# Antibody variants against a DUF4332 domain-containing protein

Target, a DUF4332 domain-containing protein from Actinomycetota: MPSIEAIEDIGSRHQARLKAADLGSCQNLLTAGATRRGRRVISETVGVAESRVLEWVNKADLMRIRGVSTQYSALLEAVGVDSIRKLRRSRLAQLHQALLDANDSRRNPLVQRLPSHGQIKGWIGQAKRLPQLVK

Starting antibody Fv, with heavy (H:) and light (L:) chains each numbered sequentially: VH: QVQLVESGGGVVQPGRSLRLSCAASGFTFSDYVMHWVRQAPGKGLEWVAVINPDSSIKYSVDSVKGRFTISRDNSKNTLFLQMNSLRAEDTAVYYCAKLANDDDGYYGLDVWGQGTTVTVSS VL: QSVLTQPPSVSAAPGQKVTISCSGSSSKIGVYLESWYQQLPGTAPKLLIYDASKRASGIPDRFSGSKSGTSTTLGITGLQTGDEADYYCGTTKLSTGKQVFGGGTKLTVL

The two are predicted to dock like this:
Amino acid sequence: MPSIEAIEDIGSRHQARLKAADLGSCQNLLTAGATRRGRRVISETVGVAESRVLEWVNKADLMRIRGVSTQYSALLEAVGVDSIRKLRRSRLAQLHQALLDANDSRRNPLVQRLPSHGQIKGWIGQAKRLPQLVK
Amino acid sequence: QVQLVESGGGVVQPGRSLRLSCAASGFTFSDYVMHWVRQAPGKGLEWVAVINPDSSIKYSVDSVKGRFTISRDNSKNTLFLQMNSLRAEDTAVYYCAKLANDDDGYYGLDVWGQGTTVTVSS
Amino acid sequence: QSVLTQPPSVSAAPGQKVTISCSGSSSKIGVYLESWYQQLPGTAPKLLIYDASKRASGIPDRFSGSKSGTSTTLGITGLQTGDEADYYCGTTKLSTGKQVFGGGTKLTVL
């Protein structure tokens, strides 16, 4: 799994604090923050609200999907798909069109190559098969 | 009744190998993070190794890295510790232990076996 | 590399209270859960306290835990001769599951 730098809404100060706490990989952040007790401890250590920690953990959890790069994660977030739960509930055609619209409406597109219909189908399929980790 | 039972300890010469087993019952073994913890005679507790439910994450204490391998067989509810290149300082009682969790998450090593003794001597 | 420091021994009379301290190294890296274990002579350890202050199932309320900074404290009131044991503090690193134990404290009830 990638570095927490793949999670764009973590500012540089918070990234530094997470790295200092050995939470610099999405795997470590997901493992530590999968539970409410873990998220409370991270919240106290980093100095952010537990709800903020949960947002970061959900994005780290999304990185379990094979083929979701940093750029594709940012594109998914732009259309409100920022968790495994939301991805598994997505309808393929609607999600594909929303990603196309979100990327094309920007002055600077988030990705150079839009994900194919098959890639998105694969992502939704993986999201449905993966065990629920975040509680 | 939740239970862990270790086996495979014994007396061996330095440089030899042993394989420890831990049989689990009374809980869904495949859901839990598992540990080995050892205690040398007259000494305190020393953590040895950890393995997560699907074996994708394994760690061990530096003094045993490259020599000890933790593994599990979820179909047989069994935890293992393969101990190679044994040294006198590996002499200890070896416990297997379950990392508990509740609705809010992990909380501590709540179930321990009674231990199996490993003695490494000439 | 975390080191947990406990006093090697404590003692008190039956009915009294003791506290056992556990302090962490200043080089502690990561996020941790704190726990306490009791080891009666000749037996495996038993979980007493988790998440620094919560009692494990079946543990009487005369056992208590608290945390201040990097230090934790186990309190035992109404001491009984059956409380004579070794007591270990421990931490679980949340990102890896790695455990660290203190050196242990021998409690003698006189």

All structures and outcomes here are computed predictions, so experiments might show something different.

## Round 1: L:L33Q

Problem: What does L:L33Q, in CDR-L1, do to the starting design?

Solution: The variant scores far below the start, which remains the working design. L:L33 rests against target R37, whereas glutamine yields no reliable model of the complex. Leucine's nonpolar surface probably suits the hydrocarbon stem of that arginine.

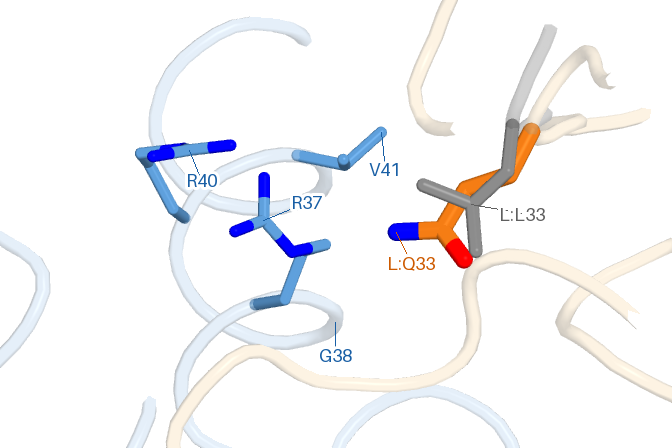
L:L33Q, with the old side chain gray, the new one orange, and target R37, G38, R40 and V41 blue. Here and below, any dashes link polar atoms that lie close in one sampled model; the description keeps to bonds found in a majority of the models.

## Round 2: H:I57H

Problem: How does H:I57H fare in CDR-H2?

Solution: It scores about level with the working design and is not kept. Isoleucine only grazes target Q27 and T31, and histidine makes no lasting contact, so little seems to be at stake.

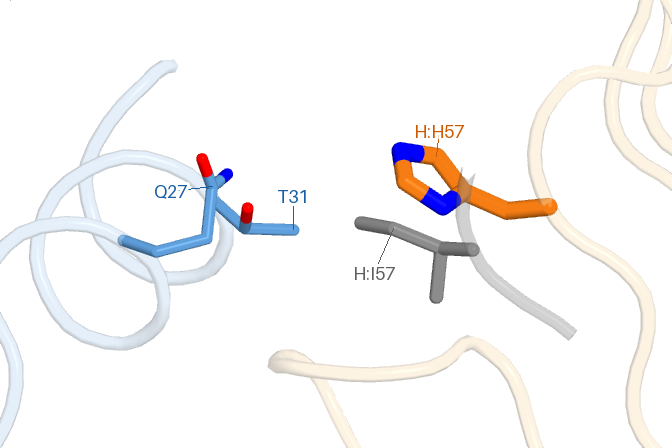
H:I57H beside target Q27 and T31.

## Round 3: L:G97F

Problem: What follows from L:G97F in CDR-L3?

Solution: The mutant outperforms the working design in silico by a wide margin and replaces it. Glycine had no stable contact, but phenylalanine lies against target T31, plausibly burying its methyl group. CDR-H3 also gains contacts: H:D104 forms a backbone hydrogen bond with target R36, while H:Y106 and H:Y107 settle against target T35 and R37, respectively.

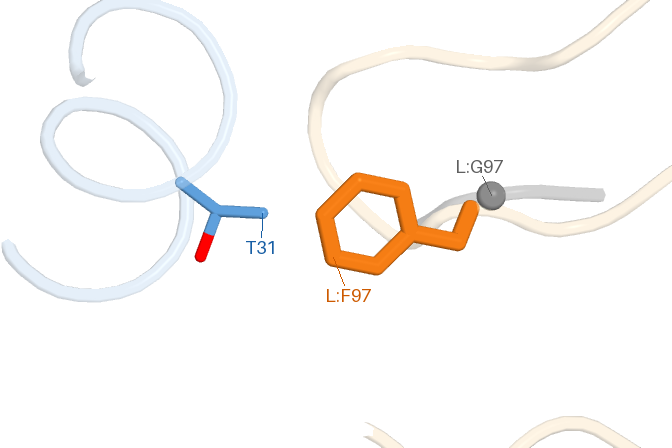
L:G97F beside target T31.

## Round 4: H:V33I

Problem: Does H:V33I, in CDR-H1, change the ranking?

Solution: The ranking hardly moves, and the working design stays. Neither residue holds a contact with the target. H:G105 loses its hydrogen bond to target R37 and L:D51 its salt bridge to target R40, at no evident cost.

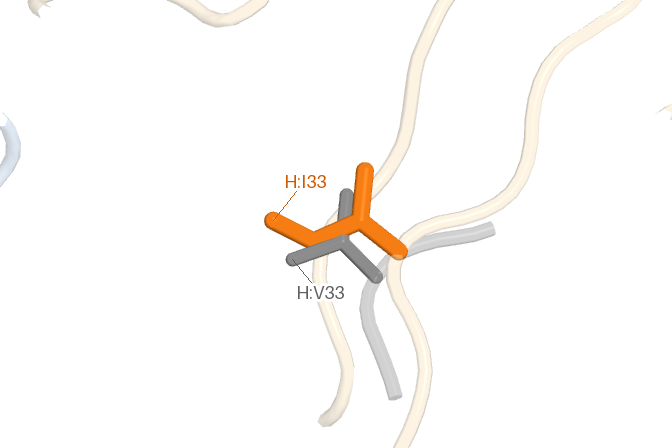
H:V33I, with no target residue near enough to draw.

## Round 5: H:D104E + L:S95A

Problem: How do H:D104E + L:S95A, in CDR-H3 and CDR-L3, perform together?

Solution: The pair scores above the working design and is carried forward. H:E104 retains the backbone hydrogen bonds with target R36 and R37, but leans on R36 where aspartate formed a salt bridge. L:A95 stays against target N28 and gives up serine's hydrogen bond to target D22. These contacts do not readily explain the gain, and neither mutation can be credited alone.

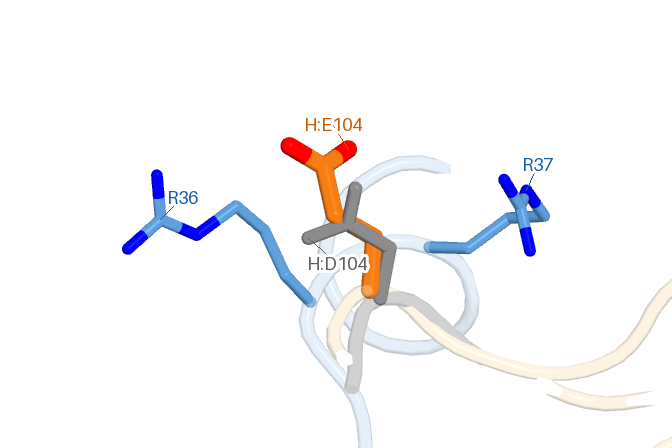
H:D104E beside target R36 and R37.

## Round 6: L:Y32F + L:D51E

Problem: What is the effect of L:Y32F + L:D51E, in CDR-L1 and CDR-L2?

Solution: The result is roughly a tie, so neither is kept. Either ring at L:32 merely brushes target V41. L:E51 preserves the packing and salt bridge with target R37 but drops the bridge to target R40, which, as in round 4, appears dispensable.

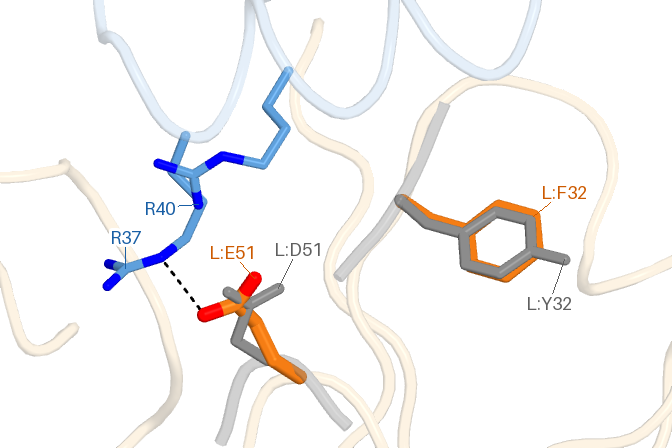
L:Y32F + L:D51E with target R37 and R40.

## Round 7: H:I57T + L:L33F

Problem: Where does H:I57T + L:L33F rank?

Solution: It underperforms in silico and is set aside. H:57 remains marginal to the interface. L:F33 meets target R37 as leucine did, but R37 loses its salt bridge with H:D102 and hydrogen bond with H:G105. The larger ring may disturb the arginine's surroundings, though the mutations are not tested separately.

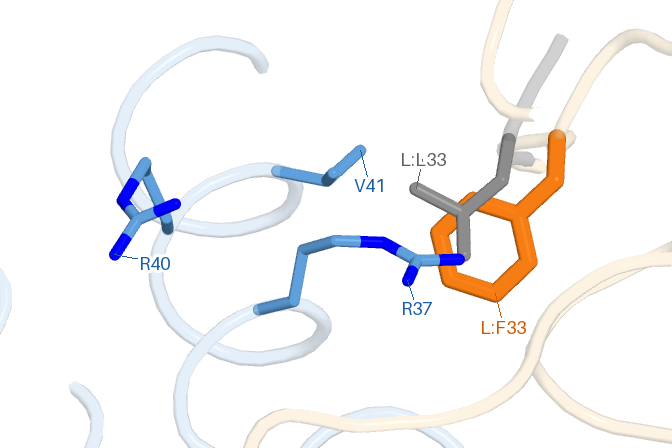
L:L33F beside target R37, R40 and V41.

## Round 8: H:G105D

Problem: What happens when H:G105D adds an acid to CDR-H3?

Solution: This variant scores below the working design, so glycine stays. Aspartate trades glycine's backbone hydrogen bond to target R37 for packing and a salt bridge. Meanwhile R37 loses its salt bridge with H:D102 and hydrogen bonds with the H:E104 and H:Y106 backbones. New hydrogen bonds to target Q27 and K135 apparently fail to compensate. Glycine may permit the loop shape that holds R37.

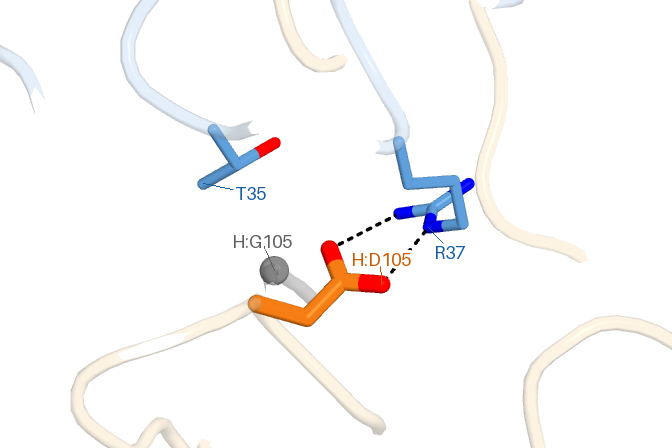
H:G105D beside target T35 and R37.

## Round 9: H:I57L + L:V31G

Problem: How does the design respond to H:I57L + L:V31G, in CDR-H2 and CDR-L1?

Solution: It underperforms the working design in silico, and both mutations are dropped. L:V31 nestles among target L23, V41, I42 and T45, whereas glycine only skims V41 and T45. H:G105 also loses its hydrogen bond to target R37. With H:57 still peripheral, lost hydrophobic packing is the likelier cause.

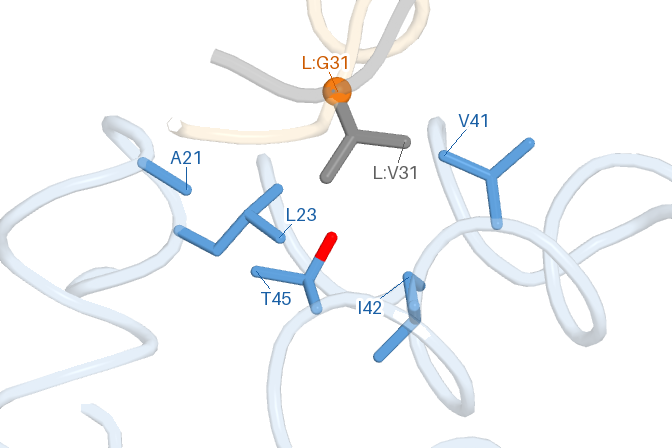
L:V31G among target A21, L23, V41, I42 and T45.

## Round 10: L:Y32I + L:L94N

Problem: What comes of L:Y32I + L:L94N, in CDR-L1 and CDR-L3?

Solution: The pair scores far below the working design and is discarded. Beforehand, L:L94 sits against target A32 and V41, while L:Y32 hardly reaches V41. Afterward, no dependable binding arrangement is predicted. A polar amide may suit that nonpolar patch poorly, but losing the ring at L:32 could also matter.

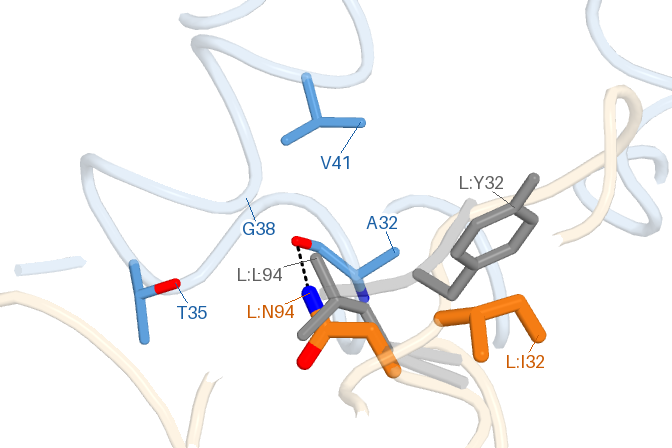
L:Y32I + L:L94N with target A32, T35, G38 and V41.

## Round 11: L:K93R

Problem: Does L:K93R, in CDR-L3, make a difference?

Solution: The two designs perform about equally in silico, and lysine is retained. Arginine loses lysine's packing against target D22 but keeps the salt bridge, suggesting that the positive charge matters more than its carrier.

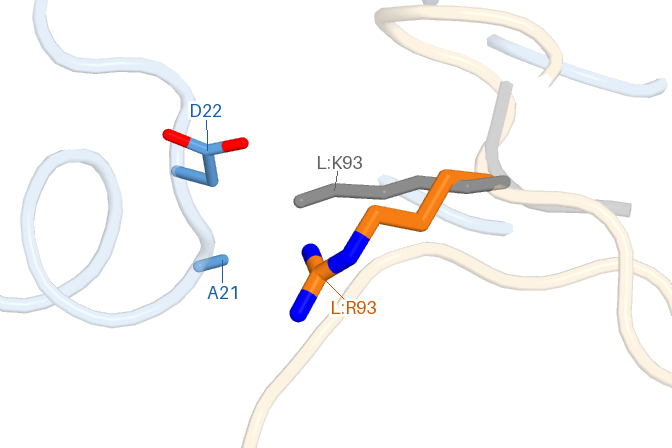
L:K93R beside target A21 and D22.

## Round 12: L:L33Y + L:D51S

Problem: How does L:L33Y + L:D51S compare with the working design?

Solution: It scores below it and is not adopted. Tyrosine still presses on target R37, but serine cannot form aspartate's salt bridges with target R37 and R40. As in round 7, H:D102 and H:G105 lose their bonds to R37. Ring bulk, lost charge or both could be responsible.

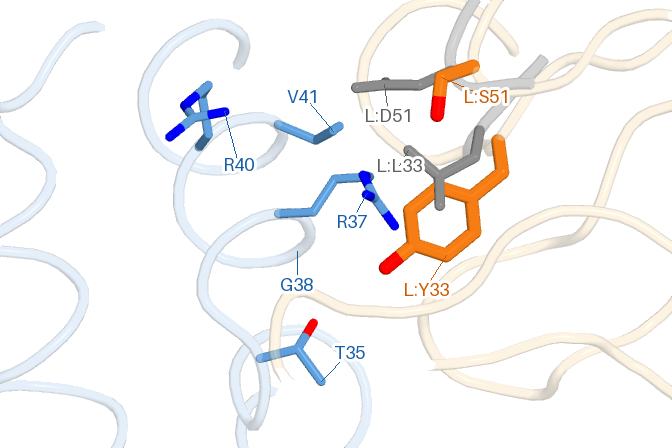
L:L33Y + L:D51S with target T35, R37, G38, R40 and V41.

## Round 13: H:I57K + H:G105E

Problem: What results from H:I57K + H:G105E?

Solution: The variant underperforms heavily in silico, leaving the working design unchanged. H:I57 had only a glancing contact with target T31, while the H:G105 backbone bonded to target R37. The mutant complex is too uncertain to interpret. A need for glycine would fit round 8, although lysine may contribute.

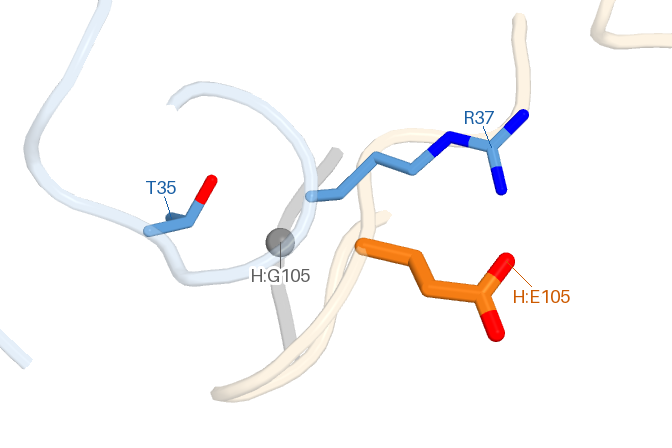
H:G105E beside target T35 and R37.

## Round 14: H:I57M

Problem: Where does H:I57M place the design?

Solution: It lands about even with the working design and is not taken up. Methionine makes fuller contact with target T31 than isoleucine does, yet this brings no clear predicted benefit.

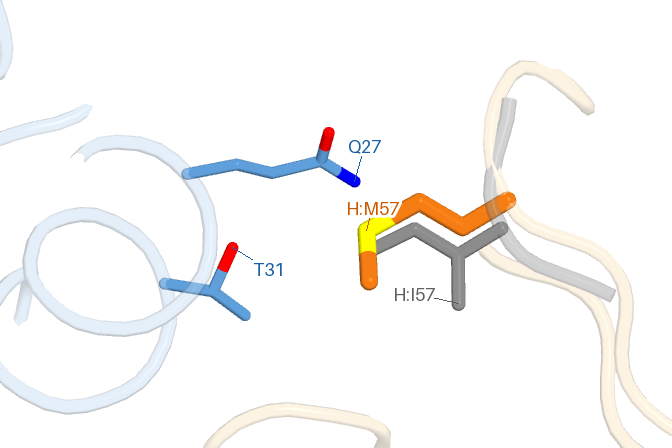
H:I57M beside target Q27 and T31.

## Round 15: H:Y107D

Problem: What happens when H:Y107D adds an acid to CDR-H3?

Solution: The mutant outperforms the working design in silico and takes its place. Tyrosine by now only brushes target R37, whereas aspartate forms a salt bridge with it. Unlike in round 8, the surrounding bonds to R37 survive, which probably lets the added charge help.

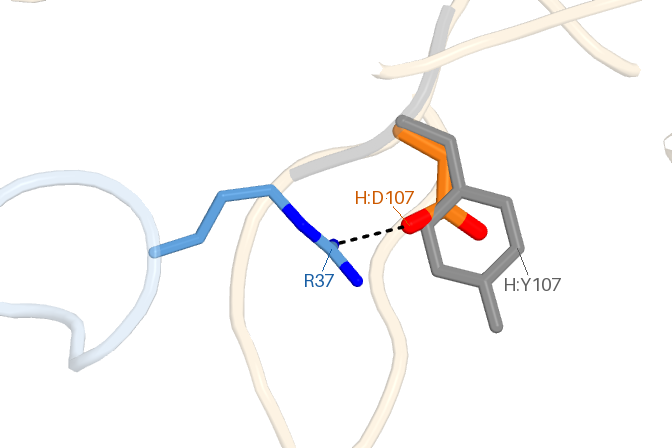
H:Y107D beside target R37.

## L:G97F + H:D104E + L:S95A + H:Y107D

The best design of the series carries these four mutations and scores far above the start, with a confidently predicted interface.

Its sequence: VH: QVQLVESGGGVVQPGRSLRLSCAASGFTFSDYVMHWVRQAPGKGLEWVAVINPDSSIKYSVDSVKGRFTISRDNSKNTLFLQMNSLRAEDTAVYYCAKLANDDEGYDGLDVWGQGTTVTVSS VL: QSVLTQPPSVSAAPGQKVTISCSGSSSKIGVYLESWYQQLPGTAPKLLIYDASKRASGIPDRFSGSKSGTSTTLGITGLQTGDEADYYCGTTKLATFKQVFGGGTKLTVL

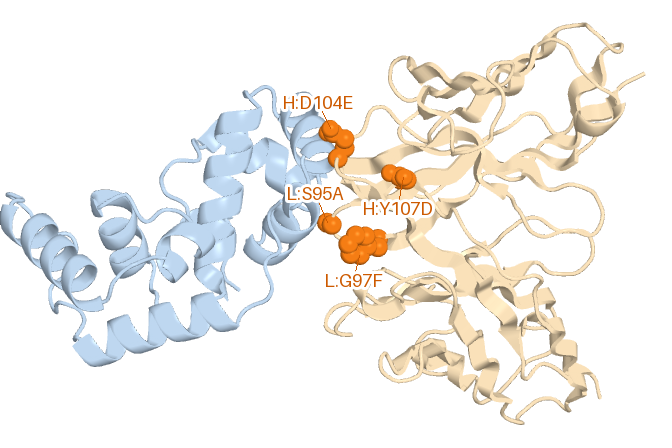
The whole final complex, with the target pale blue, the binder pale orange and side chains that differ from the start as orange spheres.

## What this target wants from a binder

The predictions favor an acidic, closely fitted setting for target R37. H:D102, H:D107 and L:D51 supply salt bridges, the backbone from H:E104 to H:Y106 supplies hydrogen bonds, and L:L33 offers an aliphatic surface. In the final model, H:E104 also pairs with target R36.

They also favor nonpolar light-chain residues along the target's helices: L:V31 around target V41 and I42, L:L94 on target A32, and a small L:A95 by target N28. Phenylalanine at L:97, against target T31, gives the largest predicted gain. Either lysine or arginine serves at L:93, opposite target D22, while the single mutations at H:33 and H:57 matter little.

The predictions argue most directly against glutamine at L:33 and an acid in place of H:G105. Paired mutations also caution against aromatic rings at L:33, removing the side chain at L:31 or the charge at L:51, and making L:94 polar. Extra negative charge near target R37 appears useful where it leaves the existing backbone bonds intact.